Substitutions in a minibinder against glucarate dehydratase

A lone tryptophan, set in a loop rich in prolines and charged residues, was the most distinctive residue of this site on bacterial glucarate dehydratase. The rest of the site took in further loops, several strands and the sides of nearby helices. The binder was a minibinder of 66 residues.

Target sequence: MVAHAKDLAARYGFTTHKLKAGVFPPDHEIEVLKAINEALPGHRVRIDPNAAWSVEESIRVGRAIEHLPNDYFEDPCWGMEGMRRLRSFVRIPLATNTIVVNFEQLAAAVRTNAIDVVLLDTTFWGGLRQAFKAGVVCEKFQLGVAVHSSGELGIQLATMLHLGAALPNQNFAADAHYHHLTDDIIKGGKMPYRNGCIAVPKGPGLGVELDRDKLAQYAELYKQLGGYPYDRDPQRPEWFSITPERRFGVPRRS

Starting binder sequence: MSEEDRDPGDVSLSSEYVRMAIEYIAEVRGISVEEVRRRIYEIAPEATWRRMNSDGRVKIFQLLLR

Modelled complex:
């Protein structure tokens, strides 16, 4: 973990490090985050268990790491009520990309004071215009924002770059996975990183051009492989995991 | 660089992390490492798994632990 964080900083110039958590015991993940901070002084950290912790576990972790240079505490537990309960016990700003993904949910989050930062995903919000409007509303209610994705190719990344440039109140580095890609569907291949950044593409539209041969190649690959249901366990066909509030049920079993 | 939109430090993708996660799932569930891999590939075929980013892989690990 620490060696990988150092390698990414050396290769890409990254100065913020996110630990995807909620797999190992919370105490192990606390130790890993502390080790990253110790090894990379002056850098910032983020932790995201993807709502895998109880409110009690979230409080314990939040207190154990609150002295670190955290940008925010991302979706430690699930649900707006869980985040509201957590708020009274931890000092780290609370962030979400799962419980606030439309204007009805944003209004509820403001009313309940459940979170501090909205992680704007253009896919979840239904496009660039809606995500931009959400950012403006967040500004007026003094909420922080950052641009987010769970994975992207070059068209979506270009959309994220333009959103980030347009937002009046972007407080944090964007959350993306683009550096993991080995290929892209835009002409010229992957957009390059320089000093932890990718330049906003210039030119008409998004500033990138679709590579239709690559698109056709990957469309054929998708026909061969199909999609996969990351929230369904074939061993438990009647069970759901915790998922975004509006599309998925509550957990049946743990 | 004029603008940026990235989280530059997803430390969960190392081959060591993946191995440790599979071993941990095997221990928690009382099954072999081979059985954990089989269940992973039942959710996401090997070709898809190899192309998957850290977010997708972590979600599958969390799914198998719930």

No experiment backed the structures or binding outcomes described here; all were computed predictions.

In the starting model, the tryptophan, target W239, lay against binder L63 and R66. At the other end of the binder, an extended segment made backbone hydrogen bonds to target T16, K18 and A174, while the helices between covered the target's surface around K20, F24 and Y228. Each step made one or two substitutions in the incumbent, the best binder up to that point, and was compared with it.

1. S12→N with L13→Y made predicted binding stronger. Both positions lay in a binder loop. S12 had rested against target K20 and L13 against target H180, whereas N12 only brushed K20 and Y13 only brushed target H4. These lighter contacts did not explain the gain, and neither substitution could be credited separately. Both were carried forward in the new incumbent.

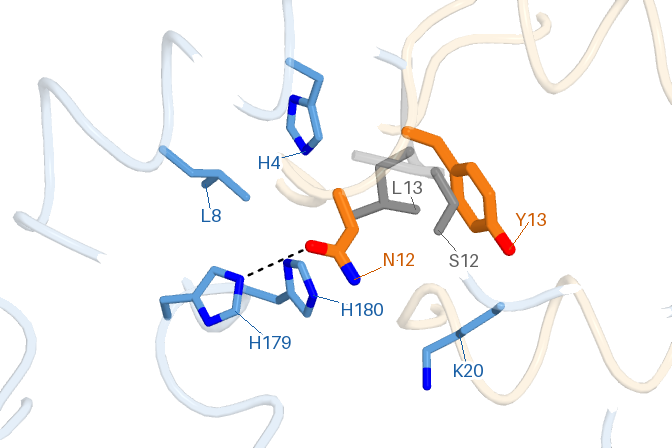
S12→N and L13→Y near target H4, K20 and H180, with the old binder laid onto the new pose, old side chains in gray, new ones in orange and target residues in blue. Here and below, any dashes link polar atoms that lie close in one sampled model; the text counts only contacts that most of the models share.

2. Binding was examined for the variant with Y24→A and S54→E, and the predicted result was a large loss relative to the incumbent. In the binder's first helix, Y24 had covered target V23, F24 and P25; alanine reached only F24. In the fourth helix, S54 had lightly touched target K20, H177 and H180, but glutamate found no lasting partner. Binder N53 and D55 also lost their contacts with target S150. Taking a broad ring off a nonpolar patch was a plausible cost, although the glutamate may have contributed. The pair was dropped.

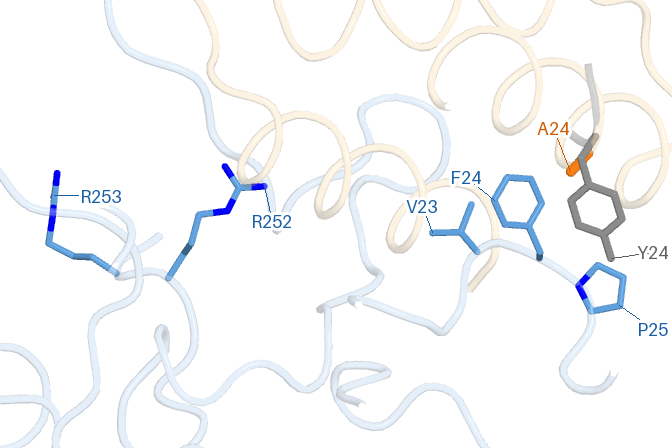
Y24→A beside target V23, F24 and P25.

3. With D7→F, predicted binding came out much stronger than for the incumbent. The aspartate, in a loop just after the binder's strand, had made no stable contact. Phenylalanine settled among target L157, L161, A174, A176, Y193 and I198, and its backbone hydrogen-bonded to that of target G196. Elsewhere, binder D5 gained a hydrogen bond to target Q170, and binder I60 met target Y228. Burying a carboxylate among nonpolar groups is costly, while burying an aromatic ring is favorable, so filling this pocket was the likely source of the gain. This variant became the incumbent.

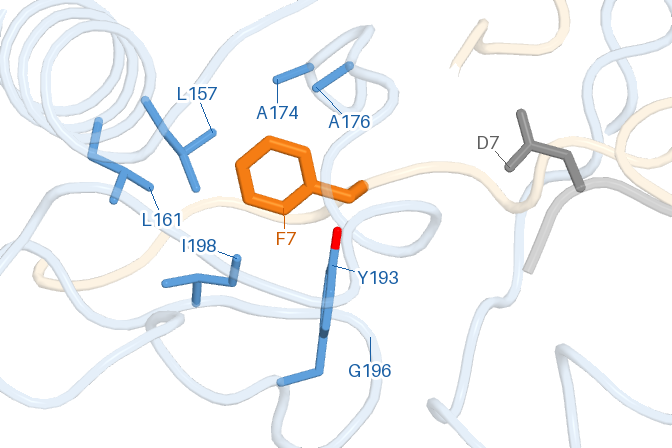
D7→F among target L157, L161, A174, A176, Y193 and I198, with the old binder laid onto the new pose.

4. M20→S left predicted binding essentially unchanged. Methionine in the binder's first helix had leaned on target F24, which the shorter serine only grazed. This contact appeared dispensable, perhaps because binder Y17 and Y24 also lay against that ring. The incumbent was kept.

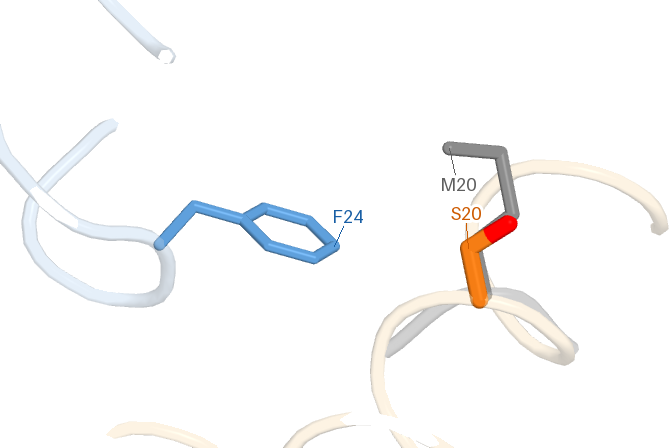
M20→S beside target F24.

5. For E3→F with L63→R, the computed result was a loss of binding relative to the incumbent. Near the binder's amino terminus, F3 kept the backbone bond to target V200 and added contact with target A165. In the fourth helix, L63 had lain against target D231, R232, D233 and W239. Arginine formed a salt bridge with D233 and hydrogen bonds to the target backbone at P229 and R232, but the backbone bond to target R236 disappeared. Binder E42 and I43 also lost their contacts with target Q235 and P234. The arginine may have disturbed the fit of this target loop, though its effect was not isolated. Neither substitution was retained.

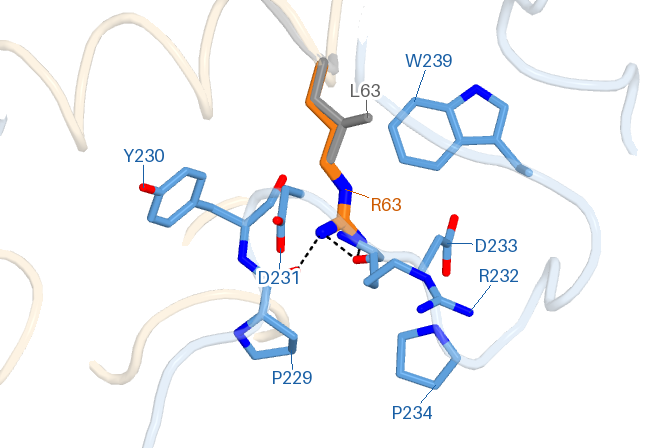
L63→R beside target P229, R232, D233 and W239.

6. With N53→S and R66→E, modelled binding came out weaker than for the incumbent. In the loop before the binder's fourth helix, N53 had hydrogen-bonded to the backbone of target S150 and touched target H177; serine barely reached S150. The terminal R66 had lain on target W239 and made hydrogen bonds to target R236 and S241. Glutamate gave these up for a contact with target R246. Arginine's flat, positive end suits an aromatic face and donates hydrogen bonds, neither of which a carboxylate can reproduce. Either substitution could have caused the loss, and both were discarded.

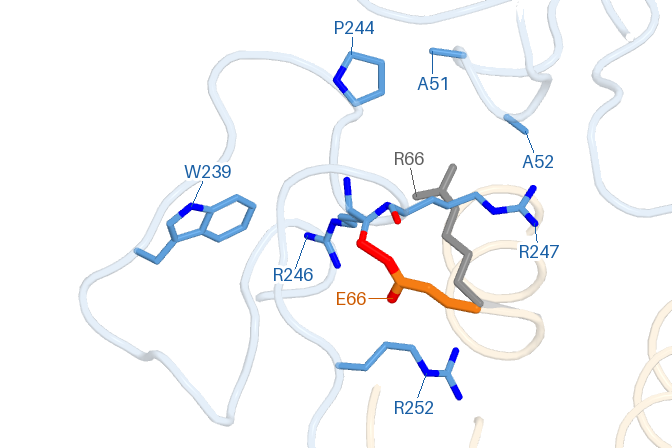
R66→E near target W239, P244 and R246.

7. K59→I with R66→H made predicted binding much weaker. K59, in the binder's fourth helix, had rested on target Y230, and R66 on target W239. The variant could not be placed reliably on the target, so no new contacts could be read. Both substitutions removed a long, positive side chain from beside an aromatic ring, which suggested a cause without showing which position mattered more. The incumbent stood.

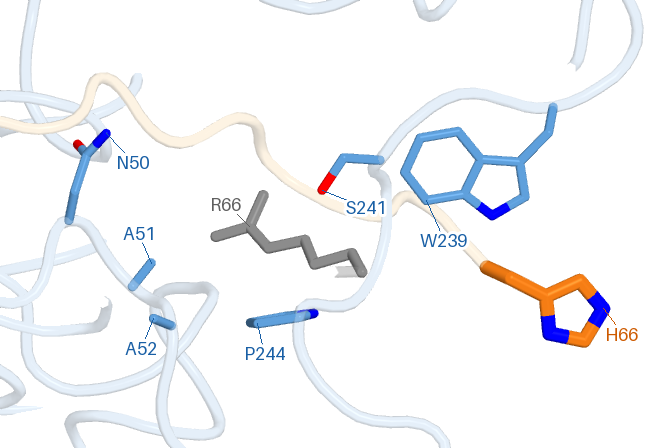
R66→H near target W239, S241 and P244, with the variant laid onto the earlier design's pose.

8. For R6→I with V58→M, the prediction was a large loss of binding relative to the incumbent. In the binder's strand, isoleucine preserved the arginine's contacts with target A173 and C197 and its backbone bond to target A174. In the fourth helix, methionine kept the contact with target K20 and reached target V23 as well. Binder P8 gained contacts, while binder D5 lost its bond to target Q170 and binder S54 lost touch with K20. These modest shifts did not account for so large a decline. The pair was set aside.

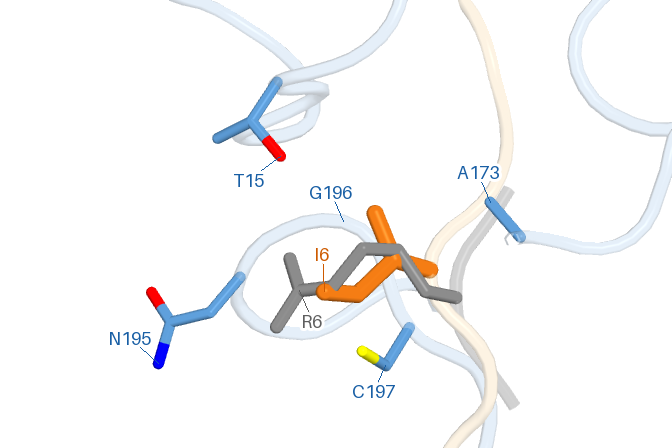
R6→I beside target A173, G196 and C197.

9. With E42→K, predicted binding came out about equal to that of the incumbent. Glutamate in the binder's second helix had touched target P234 and hydrogen-bonded to target Q235, whereas lysine only skimmed both. Since even a charge reversal made little difference, that hydrogen bond probably contributed little, as is common where water can substitute for a partner. The substitution was not adopted.

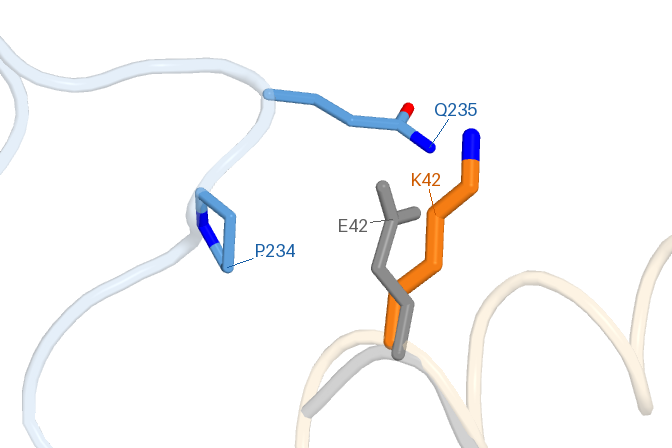
E42→K beside target P234 and Q235.

10. E4→D with G56→P weakened predicted binding sharply. E4, in the binder's strand, had lain against target C197; D4 instead made a backbone hydrogen bond to target Q170. G56, in the fourth helix, had grazed target Y228, while proline pressed on target Y230. The binder shifted on the target, and its residues 3 and 5 lost their backbone bonds to target V200 and I198. Aspartate is poorly suited to strands, and proline restricts the backbone and cannot donate a helical hydrogen bond, so either might have upset the fit. Both were dropped.

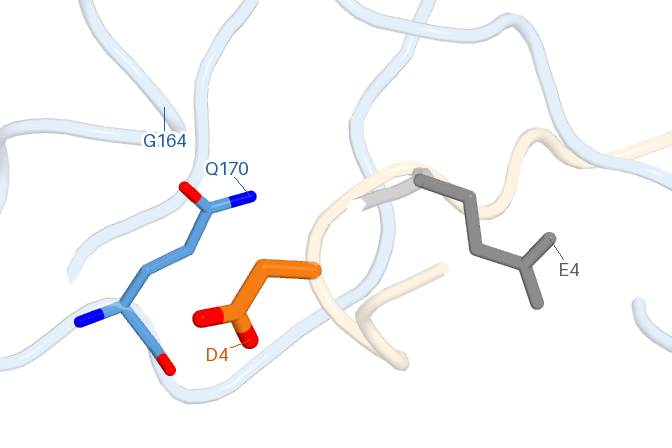
E4→D near target G164 and Q170, with the old binder laid onto the new pose.

11. Binding was examined for R66→F alone, and the predicted result was a large loss relative to the incumbent. Arginine had combined contact with target W239 and hydrogen bonds to target R236 and S241; with phenylalanine, no dependable placement of the binder emerged. This step isolated position 66. Together with the glutamate and histidine variants, it suggested that arginine's reach, charge and hydrogen bonding mattered in a way that an aromatic ring could not replace. R66 stayed.

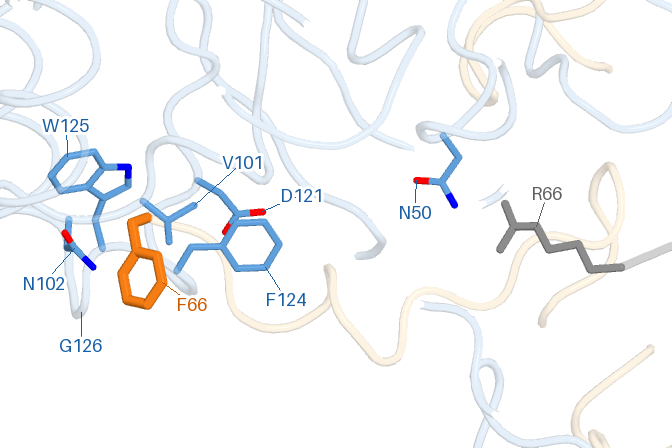
R66→F with target N50, F124 and W125, the variant laid onto the earlier design's pose.

12. With K59→R, computed binding came out level with the incumbent. Arginine kept the lysine's contact with target Y230 and added a hydrogen bond to it, a contact with target N50 and a salt bridge to target D231. Binder I60 meanwhile lost touch with target Y228. The new polar bonds may only have repaid the cost of shedding water and immobilizing a flexible side chain. Either positive residue seemed acceptable here, and lysine was kept.

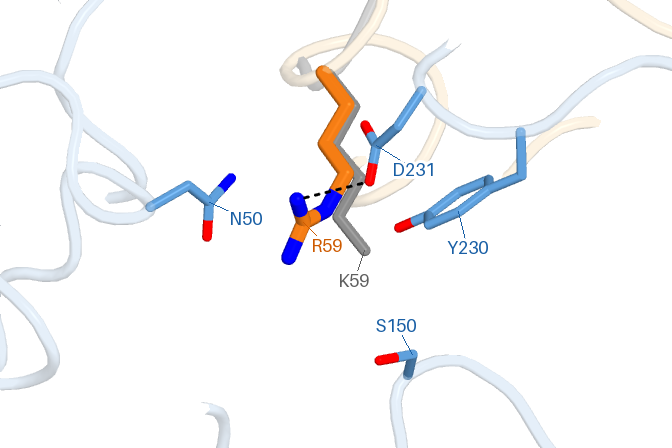
K59→R beside target N50, Y230 and D231.

13. T48→E with G56→N made modelled binding weaker. T48, in the binder's third helix, had sat against target Y228, but glutamate made only glancing contact with that residue and target G226. N56 lightly touched target S150 and Y230 in place of Y228, which binder I60 also left. Looser coverage of the tyrosine could have contributed, although I60 had lost that contact without penalty in step 12. Both replacements of G56 had accompanied a loss, but neither was tested alone. The incumbent remained.

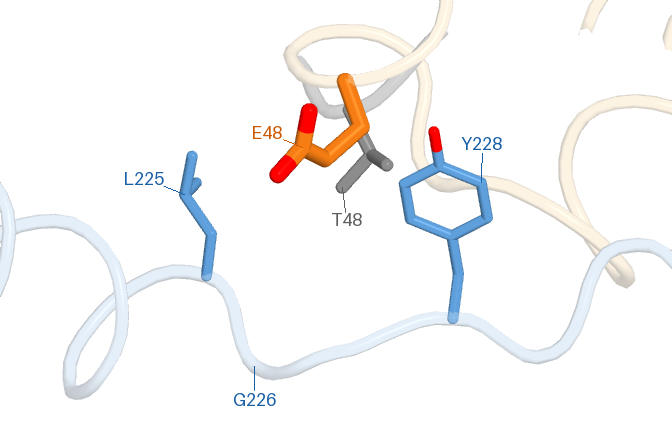
T48→E beside target L225, G226 and Y228.

14. For L63→A with L65→V, near the end of the binder's fourth helix, the predicted result was parity with the incumbent. Alanine gave up contact with target D231, R232 and D233, yet still touched target W239 and kept the backbone bond to target R236. Valine only brushed target G22 and V23, where leucine had rested firmly on V23. Neither leucine's full bulk therefore appeared necessary. Position 63 may have depended more on backbone placement, since the arginine variant of step 5 had lost the R236 bond. The pair was not carried forward.

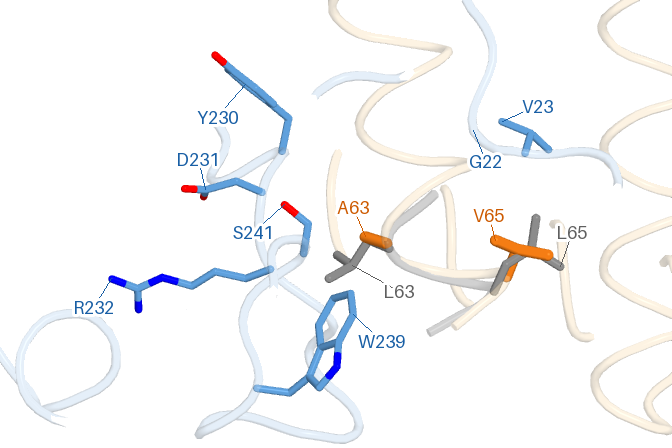
L63→A and L65→V near target G22, V23, D231, R232 and W239.

15. With E3→Q, predicted binding came out much the same as for the incumbent. The backbone bond between binder position 3 and target V200 persisted, as it had with phenylalanine. A main-chain interaction needs no particular side chain, which probably explained why removing the charge mattered so little. E3 was retained.

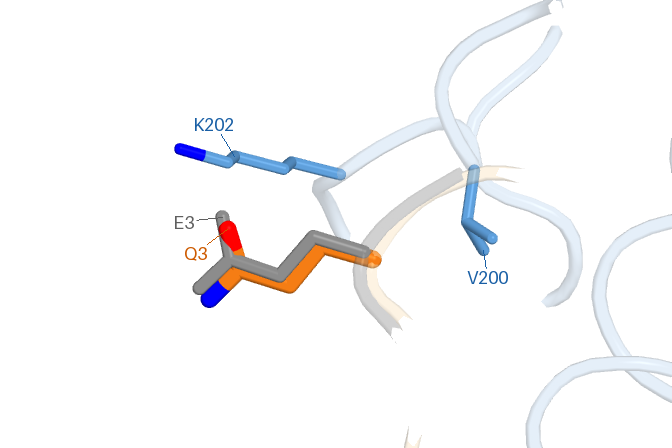
E3→Q beside target V200 and K202.

16. D5→I with Y13→D made predicted binding stronger. In the binder's strand, isoleucine traded the aspartate's hydrogen bond to target Q170 for packing against target L161 and G164, while keeping the backbone bond to target I198. Isoleucine favors strands, and here it probably extended the nonpolar contact that binder F7 made with L161. In the loop, D13 preserved the tyrosine's contacts with target H4 and H180 and added a hydrogen bond to H180, a natural partner for a carboxylate. Binder R51 also gained a backbone bond to H180, although binder D10 left that histidine and binder D55 lost its salt bridge to target K20. The credit could not be divided, and both substitutions entered the new incumbent.

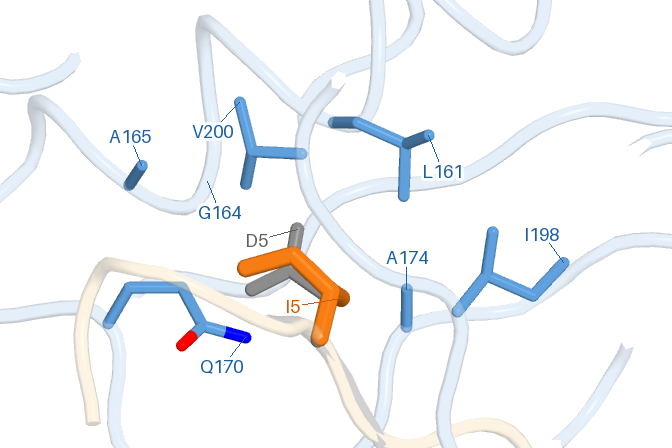
D5→I near target L161, G164, Q170 and I198.

17. For P8→Y with D10→M, the computed result was a loss of binding relative to the incumbent. In the binder's loop, tyrosine kept the proline's contacts with target T16, A174 and D175, added target K18 and R46, and hydrogen-bonded to D175. Methionine lay against target K18 and K20 but could not reproduce the aspartate's salt bridge to K20, which binder D55 took up. Binder D13 and R51 lost their backbone bonds to target H4 and H180. Losing proline's rigidity or aspartate's charge may have outweighed the added contact. Both substitutions were discarded.

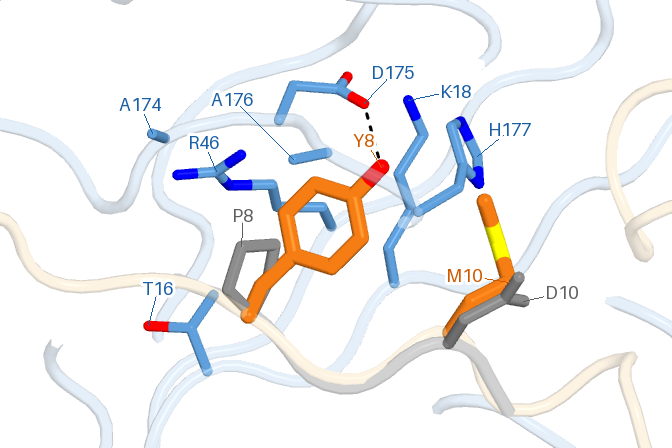
P8→Y and D10→M near target T16, K18, R46 and D175.

18. With E4→W and E42→D, predicted binding came out about equal to that of the incumbent. Tryptophan spread from target C197 onto target R194, I198 and A199, and D42 preserved the hydrogen bond to target Q235. Unlike F7, this new ring brought no evident benefit, possibly because it lay along the surface and did not fill a pocket. The incumbent was kept.

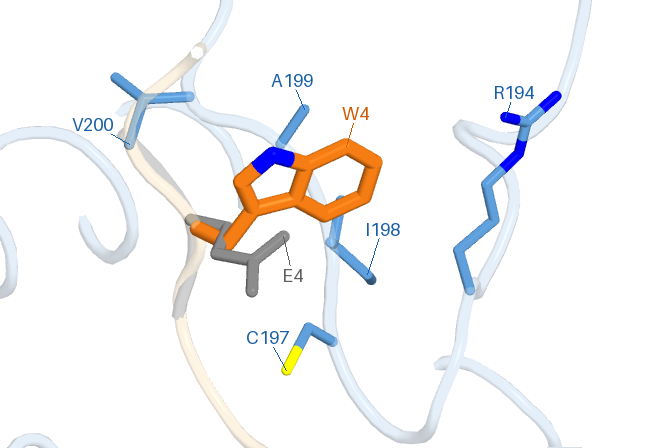
E4→W beside target R194, C197, I198 and A199.

The best design overall was the variant from step 16, which differed from the start by D5→I, D7→F, S12→N and L13→D, the last by way of tyrosine. Its predicted binding was much stronger than that of the starting binder, and its interface was modelled with confidence.

Final binder sequence: MSEEIRFPGDVNDSSEYVRMAIEYIAEVRGISVEEVRRRIYEIAPEATWRRMNSDGRVKIFQLLLR

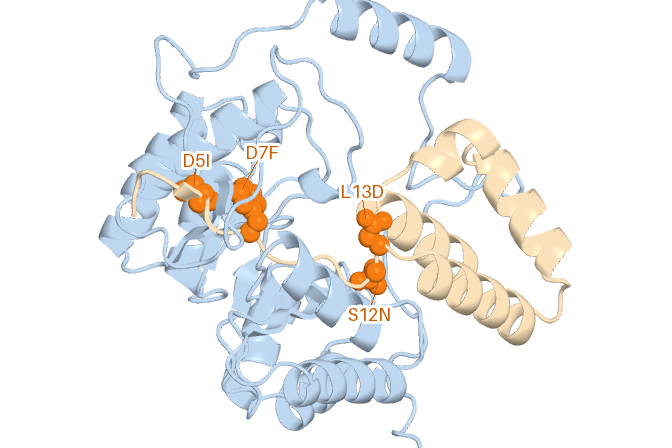
The whole final complex, with the target in pale blue, the binder in pale orange and the side chains that differ from the start as orange spheres.

The predictions favored, above all, phenylalanine at binder position 7, in the nonpolar pocket around target L157, L161, Y193 and I198, and arginine at binder position 66, against target W239 and S241. Each was supported by a single substitution. They also favored an extended binder segment from positions 3 to 11, with its backbone paired to target V200, I198, G196, A174, T16 and K18. On evidence from paired substitutions, they preferred nonpolar I5 beside target L161, polar N12 by target K20 and acidic D13 by target H180.

Paired results likewise argued for keeping the binder's aromatic Y24 over target V23, F24 and P25, along with R6, P8, D10, T48, N53, S54, G56 and V58, and a long positive side chain at position 59 by target Y230. Binder positions 3, 20, 42, 63 and 65 each tolerated at least one replacement. The predictions weighed against replacing R66, leaving the pocket at position 7 unfilled, or combining aspartate in the strand with proline in the fourth helix. They gave no general reward for extra surface contacts or salt bridges, and favored side chains whose shape and chemistry matched their own part of the target.